Researcher: The target is a DUF3846 domain-containing protein from Eubacteriales: MNEKIKVILLEPGKLARAAEINASLAGMQKTVGGLIEPYYPFEEQVCIVCNEESKINGMRPNRSVKNDDGAMVDFIFGPAFICDCRGENLDSLSDEQIDRYGKMFRYPEHLARVNGTLLGIPYRPQPEQER

The starting design is an 88-residue minibinder: RLKLSSKNLYIFADQLLDKSKKELWDAFVDFYRAAKRYMRTKRDPGYYGEEVVEEAYEQVEITYNNLLNYLRDHGLEEEAEALKYYTQ

Predicted starting complex, target first:
């Protein structure tokens, strides 16, 4: 199974980037590091795929999940990717979607608690140290 | 029936982290996994079958009650109230 799809890859501490991943279940699980968990926060048929057990495995904070109104509905820990979910199988984003979602999720986020409320706080990642 | 969300699970998990011994964390992990399985199967009951969705919820109740009982039995009343708050 060599089929690759074009996605937006979201890695903790890194800017969002366009990437190709293997679209098989095994390829997706390798990309997120475990069992996959889809989120469908958008009106168009695009999903965010992340690791179902990321929190209990101590993975780093990544990005908030916001609906089309901008309200935070969840938060993602560990690696994730954004892809098309119009059909039976997950598929490539169009070039326009790559640009749009890449900008929407451009910055990694810290997870902060302010007066009992969880907030995702975007930040610009530092360049790689000593490399 | 308990209302479950990933966000509320994560908030509650953070409240446990600095206070958990192995047994408490294991009880929470059992609940977390049951909750996630229920949320996953509930999203597509045609694929999994309604019986599987209901069995998944039964495991949520079992693991929830085990966790709640552990918290109360060990004097962790604030955590017990938090568990109730984030699941209603």
């Amino acid at each position: 199974m060599n089929e690759k799809i074009k996605v937006i890859l979201l890695e903790p501490g890194k800017l969002a980037r366009a990437a190709e991943i293997n679209a098989s279940l095994a390829g997706m699980q390798k990309t997120v590091g475990g069992l996959i968990e889809p989120y469908y926060p958008f009106e168009e048929q695009v999903c965010i795929v992340c690791n179902e057990e990321s929190k209990i495995n101590g993975m780093r904070p990544n990005r908030s999940v916001k609906n089309d109104d901008g309200a935070m509905v969840d938060f993602i820990f560990g690696p994730a990717f954004i892809c098309d979910c119009r059909g039976e199988n997950l598929d490539s984003l169009s070039d326009e979607q790559i640009d749009r979602y890449g900008k929407m999720f451009r910055y990694p986020e810290h997870l902060a608690r302010v007066n009992g409320t969880l907030l995702g706080i975007p930040y610009r990642p530092q360049p790689e140290q000593e490399r | 029936r308990l209302k479950l969300s990933s966000k509320n699970l994560y908030i509650f998990a953070d409240q446990l982290l600095d206070k958990s011994k192995k047994e408490l964390w294991d009880a929470f992990v059992d609940f977390y996994r049951a909750a996630k399985r229920y949320m996953r199967t509930k999203r597509d009951p045609g694929y999994y079958g309604e019986e599987v969705v209901e069995e998944a919820y039964e495991q949520v109740e079992i693991t929830y009650n085990n966790l709640l009982n552990y918290l109360r039995d060990h004097g962790l009343e604030e955590e017990a109230e938090a568990l109730k708050y984030y699941t209603q």

Where do they meet?

Modeller: The structures and binding effects described here are all computed, not measured. The site spans target strands and a loop carrying E52, E53, K55 and I56. The binder's first helix reaches target K55, F77 and L118. Its second helix covers target I56 and pairs positive side chains with target E37, E52 and E53.

Researcher: The first candidate makes the binder replacements S6->H and R43->F. What happens?

Modeller: S6, in the first helix, grazes target Y39 and D74, while R43, in the second, has no lasting contact. Predicted binding is much weaker, and no reliable pose emerges. Histidine may be too bulky at position 6, though either replacement could be responsible.

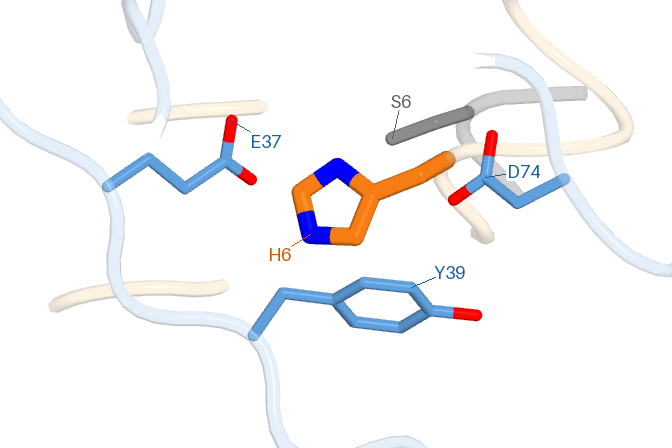
Binder S6->H near target E37, Y39 and D74, with the old side chain gray, the new one orange and target residues blue. In every panel, a dashed line is a polar contact in that particular model; the text counts only contacts that most of the models share.

Researcher: What about Y32->D with R33->N?

Modeller: In the second helix, Y32 lies against target K55 and I56 and hydrogen-bonds to the E52 backbone, while R33 forms a salt bridge with target E53. Computed binding goes down sharply, leaving the binder's placement uncertain. Losing a ring and a positive charge while adding an acid near glutamates is probably costly.

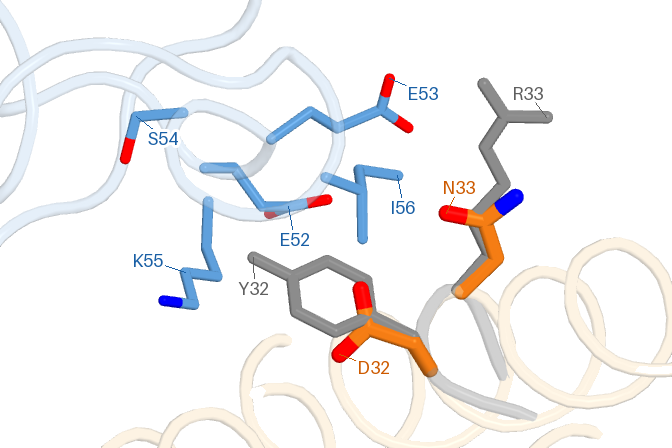
Y32->D and R33->N overlaid on the earlier pose, beside target E52, E53, K55 and I56.

Researcher: And S6->M with I11->E?

Modeller: S6 skims target Y39 and D74, and I11, also in the first helix, rests on target L118. The pair is predicted to be strongly deleterious, with no dependable pose. Glutamate is likely a poor partner for leucine, and methionine may add crowding.

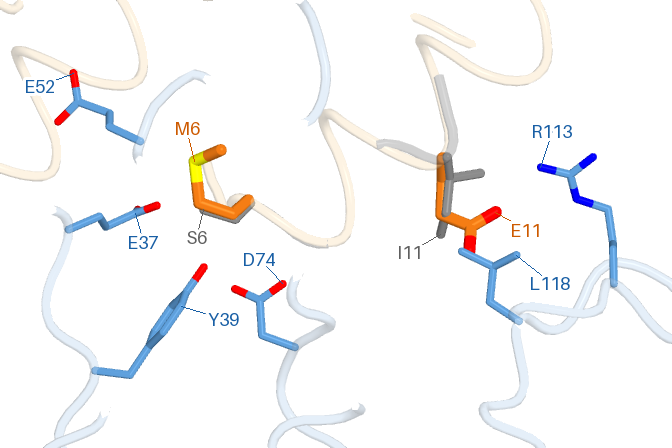
S6->M and I11->E overlaid on the earlier pose, with target Y39, D74, R113 and L118.

Researcher: How do V29->I and R40->K fare?

Modeller: Both sit in the second helix, where V29 touches target I56 and R40 pairs with target E52. Predicted binding is far weaker, and the binder cannot be placed reliably. Both replacements preserve chemical character, so exact shape or reach may matter at one or both positions.

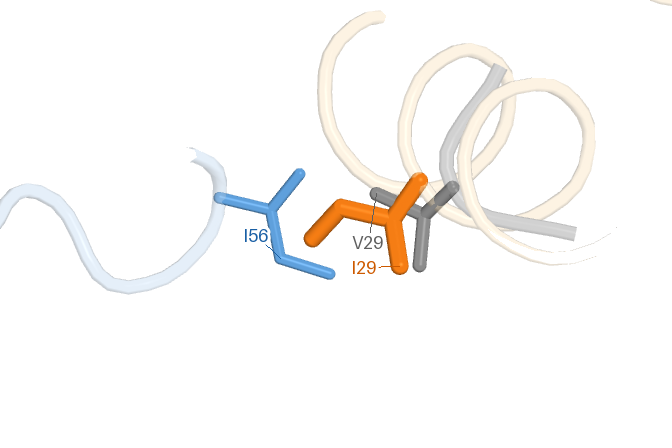
V29->I beside target I56.

Researcher: What follows from D14->W and R43->L?

Modeller: D14, in the first helix, makes a salt bridge with target K55, and R43 has no regular partner. Computed binding goes down, and the pose is uncertain. Trading a charge pair for a bulky ring is a plausible cause, although that replacement is not tested alone.

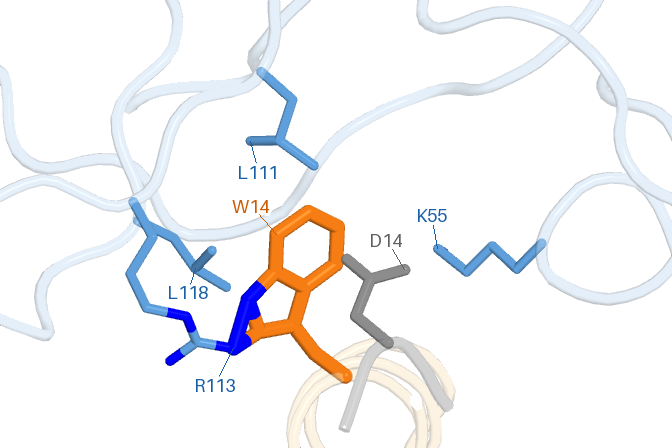
D14->W among target K55, L111, R113 and L118.

Researcher: Next is S6->N with Y10->L.

Modeller: S6 brushes target Y39 and D74, and Y10, a helical turn along, lies against target K55 and F77. Predicted binding is much weaker, with no trustworthy pose. Leucine may fail to replace the broad aromatic face of tyrosine. The starting design remains the running best.

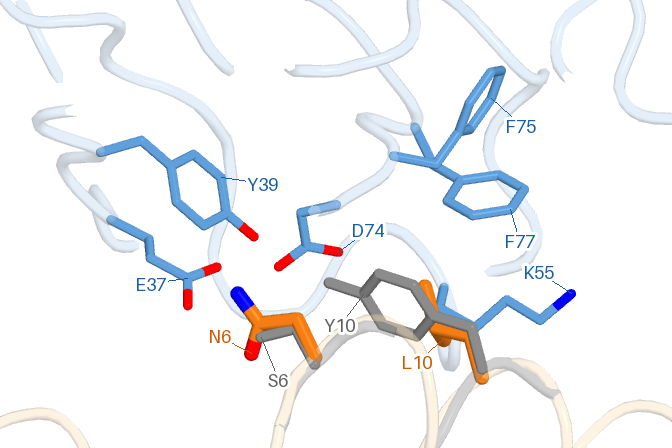
S6->N and Y10->L overlaid on the earlier pose, near target Y39, K55, D74 and F77.

Researcher: What about K21->D with L24->A?

Modeller: K21 lies in a binder loop and L24 in the second helix, neither in steady contact with the target. Predicted binding is stronger, so this candidate becomes the running best and both replacements carry forward. The new residues also lack steady contacts, but binder Y10 gains a hydrogen bond to the backbone of target F75. The effect may be indirect, perhaps through how the helices settle; local contacts do not explain it.

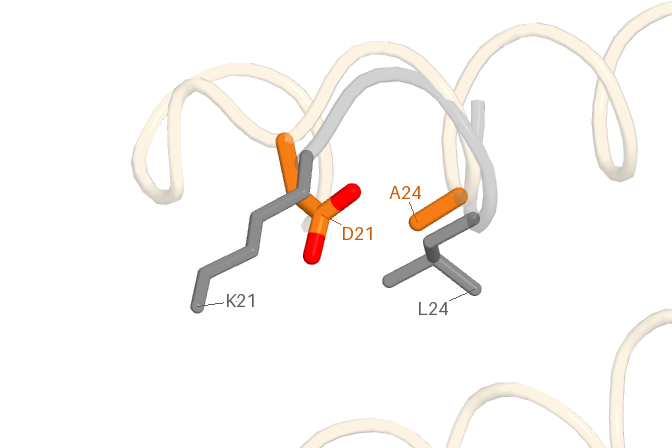
K21->D and L24->A, with no target residue close enough to draw.

Researcher: From there, what do Y32->R and K36->M do?

Modeller: Y32 contacts target I56 and the E52 backbone, while K36, also in the second helix, only grazes target E52 in this design. Computed binding goes down steeply, without a reliable pose. Arginine probably covers isoleucine poorly, and methionine removes a charge near target acids.

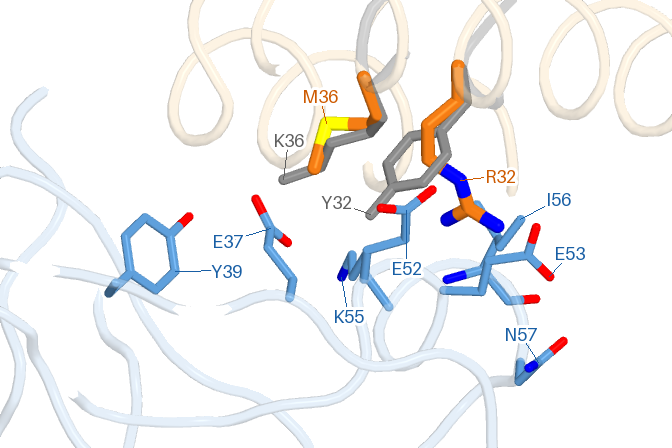
Y32->R and K36->M overlaid on the earlier pose, facing target E37, E52, E53 and I56.

Researcher: And S6->D with Y47->K?

Modeller: S6 now hydrogen-bonds to target D74, and Y47, in a binder loop, has no persistent contact. This candidate is predicted to be highly deleterious, and its placement is unresolved. Repulsion between the new aspartate and target D74 could contribute, as could the loop change.

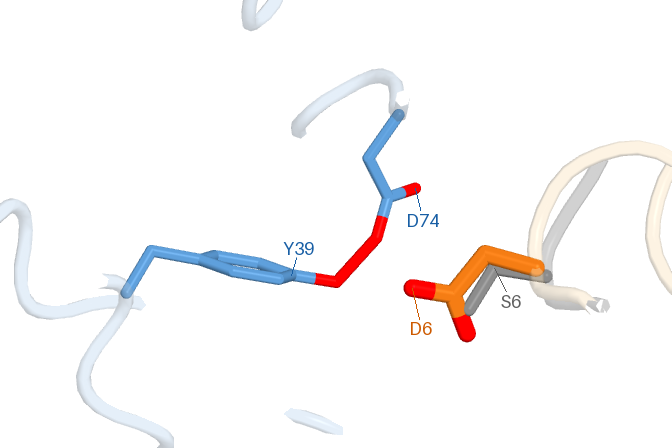
S6->D overlaid on the earlier pose, near target Y39 and D74.

Researcher: How do K7->F and A27->L fare?

Modeller: K7, in the first helix, touches target M72 and L118 and hydrogen-bonds to the M72 backbone. A27, in the second, has no steady contact. Computed binding goes up sharply, and both replacements join the running best.

F7 nestles against target K55, M72, V73, D74 and F75, while L27 has no lasting partner. Binder S6, Y10 and K36 gain packing against target K55, L111 and E52, respectively. Hydrogen bonds from S6 and Y10 to target D74 disappear, as does the one from Y10 to the target F75 backbone. A nonpolar side chain likely suits this partly hydrophobic patch, though L27 may also help from within the binder.

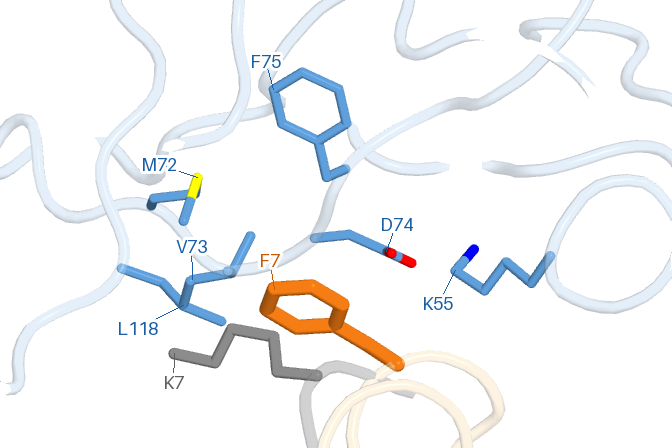
K7->F among target K55, M72, V73, D74, F75 and L118.

Researcher: What happens with Q15->T and D44->Y?

Modeller: Q15, in the first helix, just reaches target R113, and binder loop residue D44 has no stable contact. The pair is predicted to be neutral and is not kept. T15 hydrogen-bonds to target R113, and Y44 brushes target Y40. The new bond may merely replace one with water.

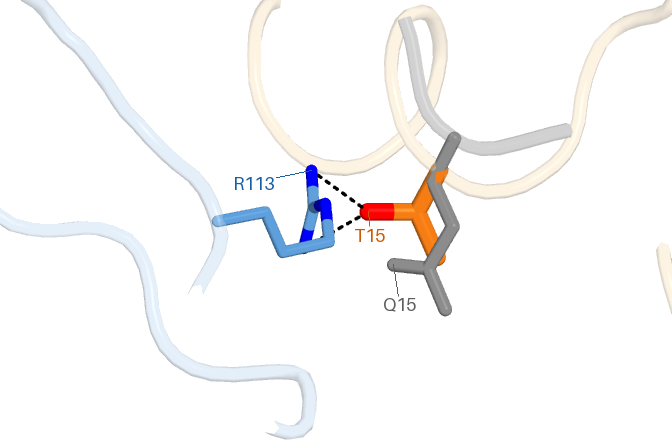
Q15->T beside target R113.

Researcher: Next is Y32->R with R33->Y.

Modeller: Y32 rests on target I56, and R33 both lies against target E53 and forms a salt bridge with it. Predicted binding is far weaker, with no dependable pose. The swap preserves composition, suggesting that the ring and the charge need to face their own partners.

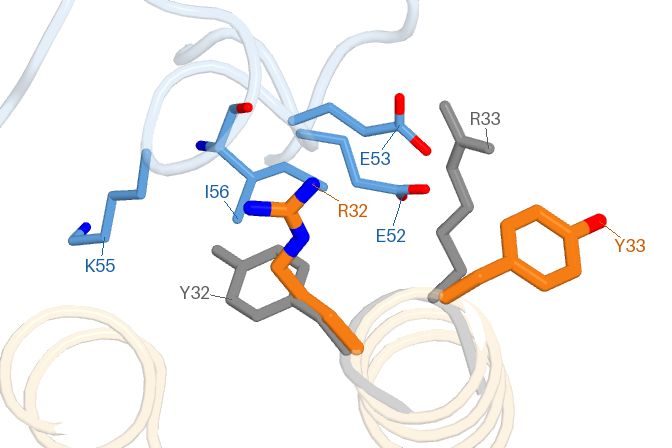
Y32->R and R33->Y overlaid on the earlier pose, beside target E52, E53, K55 and I56.

Researcher: What about K36->H with R43->Y?

Modeller: In the running best, both old residues form salt bridges with target E37, and K36 also lies against target E52. Computed binding goes down. H36 keeps the E52 contact, but Y43 finds no steady partner and both bridges vanish. Binder S6 trades packing on target K55 for a hydrogen bond, F7 loses K55, and Y32 regains K55 and the E52 backbone. Those gains apparently cannot offset the missing charge pairs.

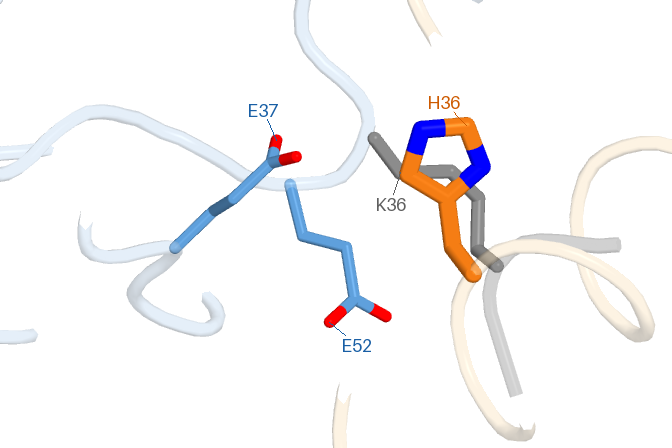
K36->H near target E37 and E52.

Researcher: And S6->W with I11->Y?

Modeller: S6 sits against target K55, and I11 against target L118. Predicted binding is much weaker. W6 only skims target D74 and Y11 scarcely reaches target R113. Binder F7 also loses target K55, and R43 loses its bridge to target E37. The larger rings may keep the helices from seating closely.

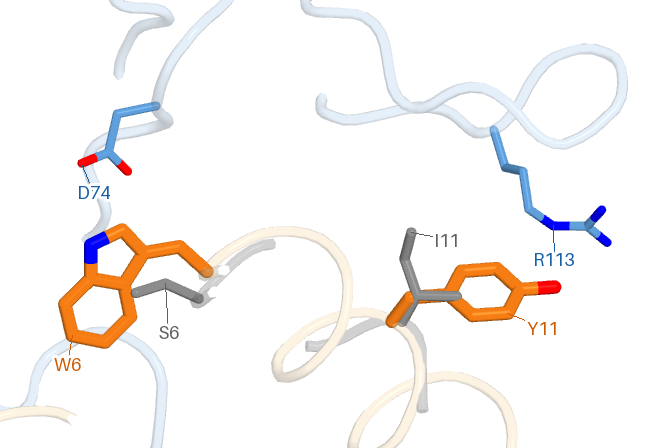
S6->W and I11->Y near target D74 and R113, with the old binder overlaid on the new pose.

Researcher: What do F7->L and Q15->M do?

Modeller: F7 contacts target K55 and the stretch from M72 to F75, while Q15 grazes target R113. Computed binding is about unchanged, so the running best stays. L7 packs only against target D74, M15 lies on target R113, and binder R43 exchanges its bridge to target E37 for packing on target Y40. Leucine may suffice at position 7, or methionine may compensate for the lost ring.

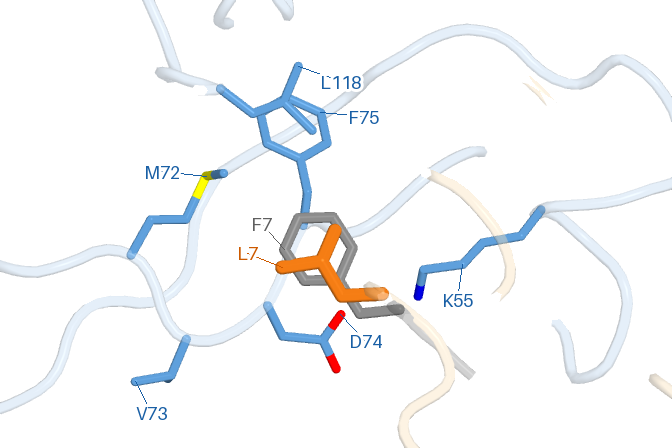
F7->L among target K55, M72, V73, D74, F75 and L118.

Researcher: How about K36->E with R43->Q?

Modeller: Both old residues pair with target E37, and K36 also touches target E52. The replacements are predicted to be strongly deleterious, and no reliable pose remains. Removing both positive charges and adding a negative one probably turns attraction into repulsion.

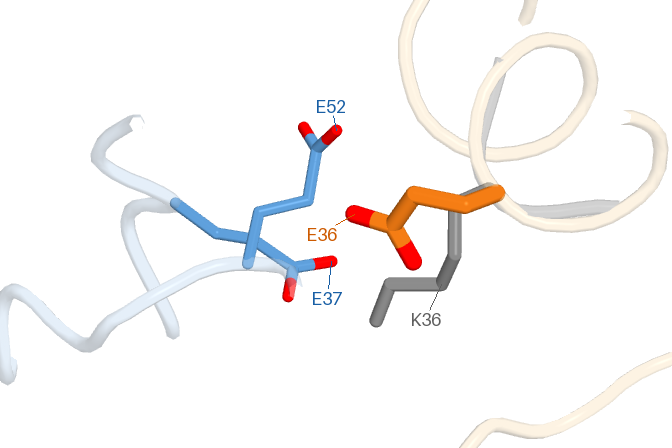
K36->E overlaid on the earlier pose, near target E37 and E52.

Researcher: And Y32->F with R33->K?

Modeller: Y32 lies on target I56, and R33 packs and pairs with target E53. Computed binding goes down greatly, with the placement uncertain. The contacts do not readily explain this, since both ring and charge survive. Tyrosine's hydroxyl or arginine's broader charged group may matter.

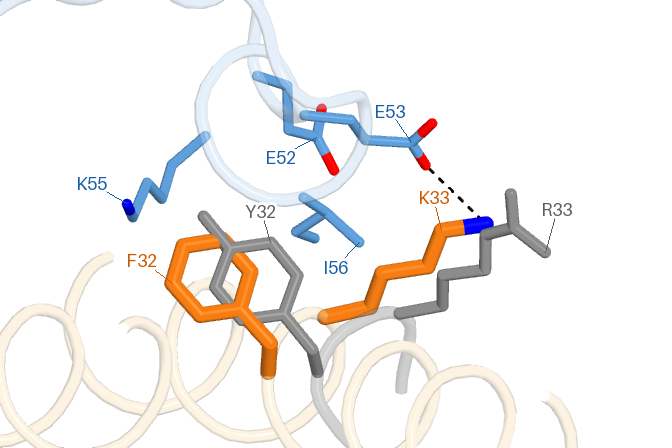
Y32->F and R33->K beside target E52, E53, K55 and I56.

Researcher: Which design is best overall?

Modeller: It carries K7->F, K21->D, L24->A and A27->L: RLKLSSFNLYIFADQLLDKSDKEAWDLFVDFYRAAKRYMRTKRDPGYYGEEVVEEAYEQVEITYNNLLNYLRDHGLEEEAEALKYYTQ

Its predicted binding is far stronger than that of the starting design, and its interface is modelled with confidence.

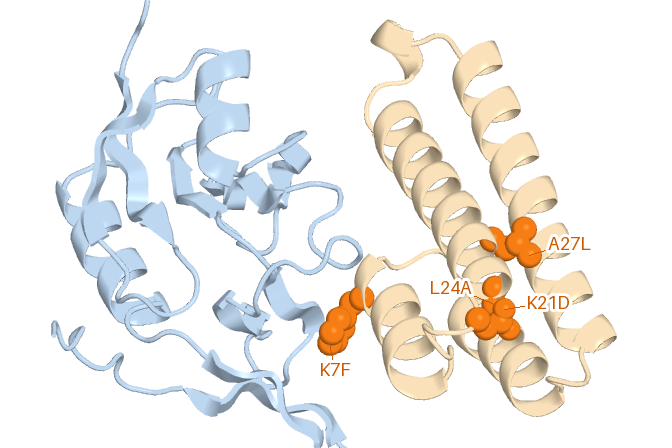
The final complex, with the target pale blue, the binder pale orange and side chains that differ from the start as orange spheres.

Researcher: What does this target want from a binder?

Modeller: The predictions favor nonpolar and aromatic packing from the first helix: F7 against target K55 and M72 through F75, Y10 against target K55, F77 and L111, and I11 against target L118. Leucine at position 7 is tolerated alongside M15. Position 6 seems to suit a small serine, although every alternative comes with a second replacement.

On the second helix, they favor tyrosine at position 32 over target I56, plus long, positive side chains facing the target's acids: R33 for E53, R40 for E52, and K36 and R43 for E37. Away from the interface, binder D21 and A24 are favored as a pair.

The predictions argue against bulky rings at binder positions 6 and 11, acids at 6, 11, 32 or 36, and removing the charges that meet the target's glutamates. Even conservative pairs of replacements at 29 and 40, or 32 and 33, are disfavored, so this surface appears to need matching shape as well as charge.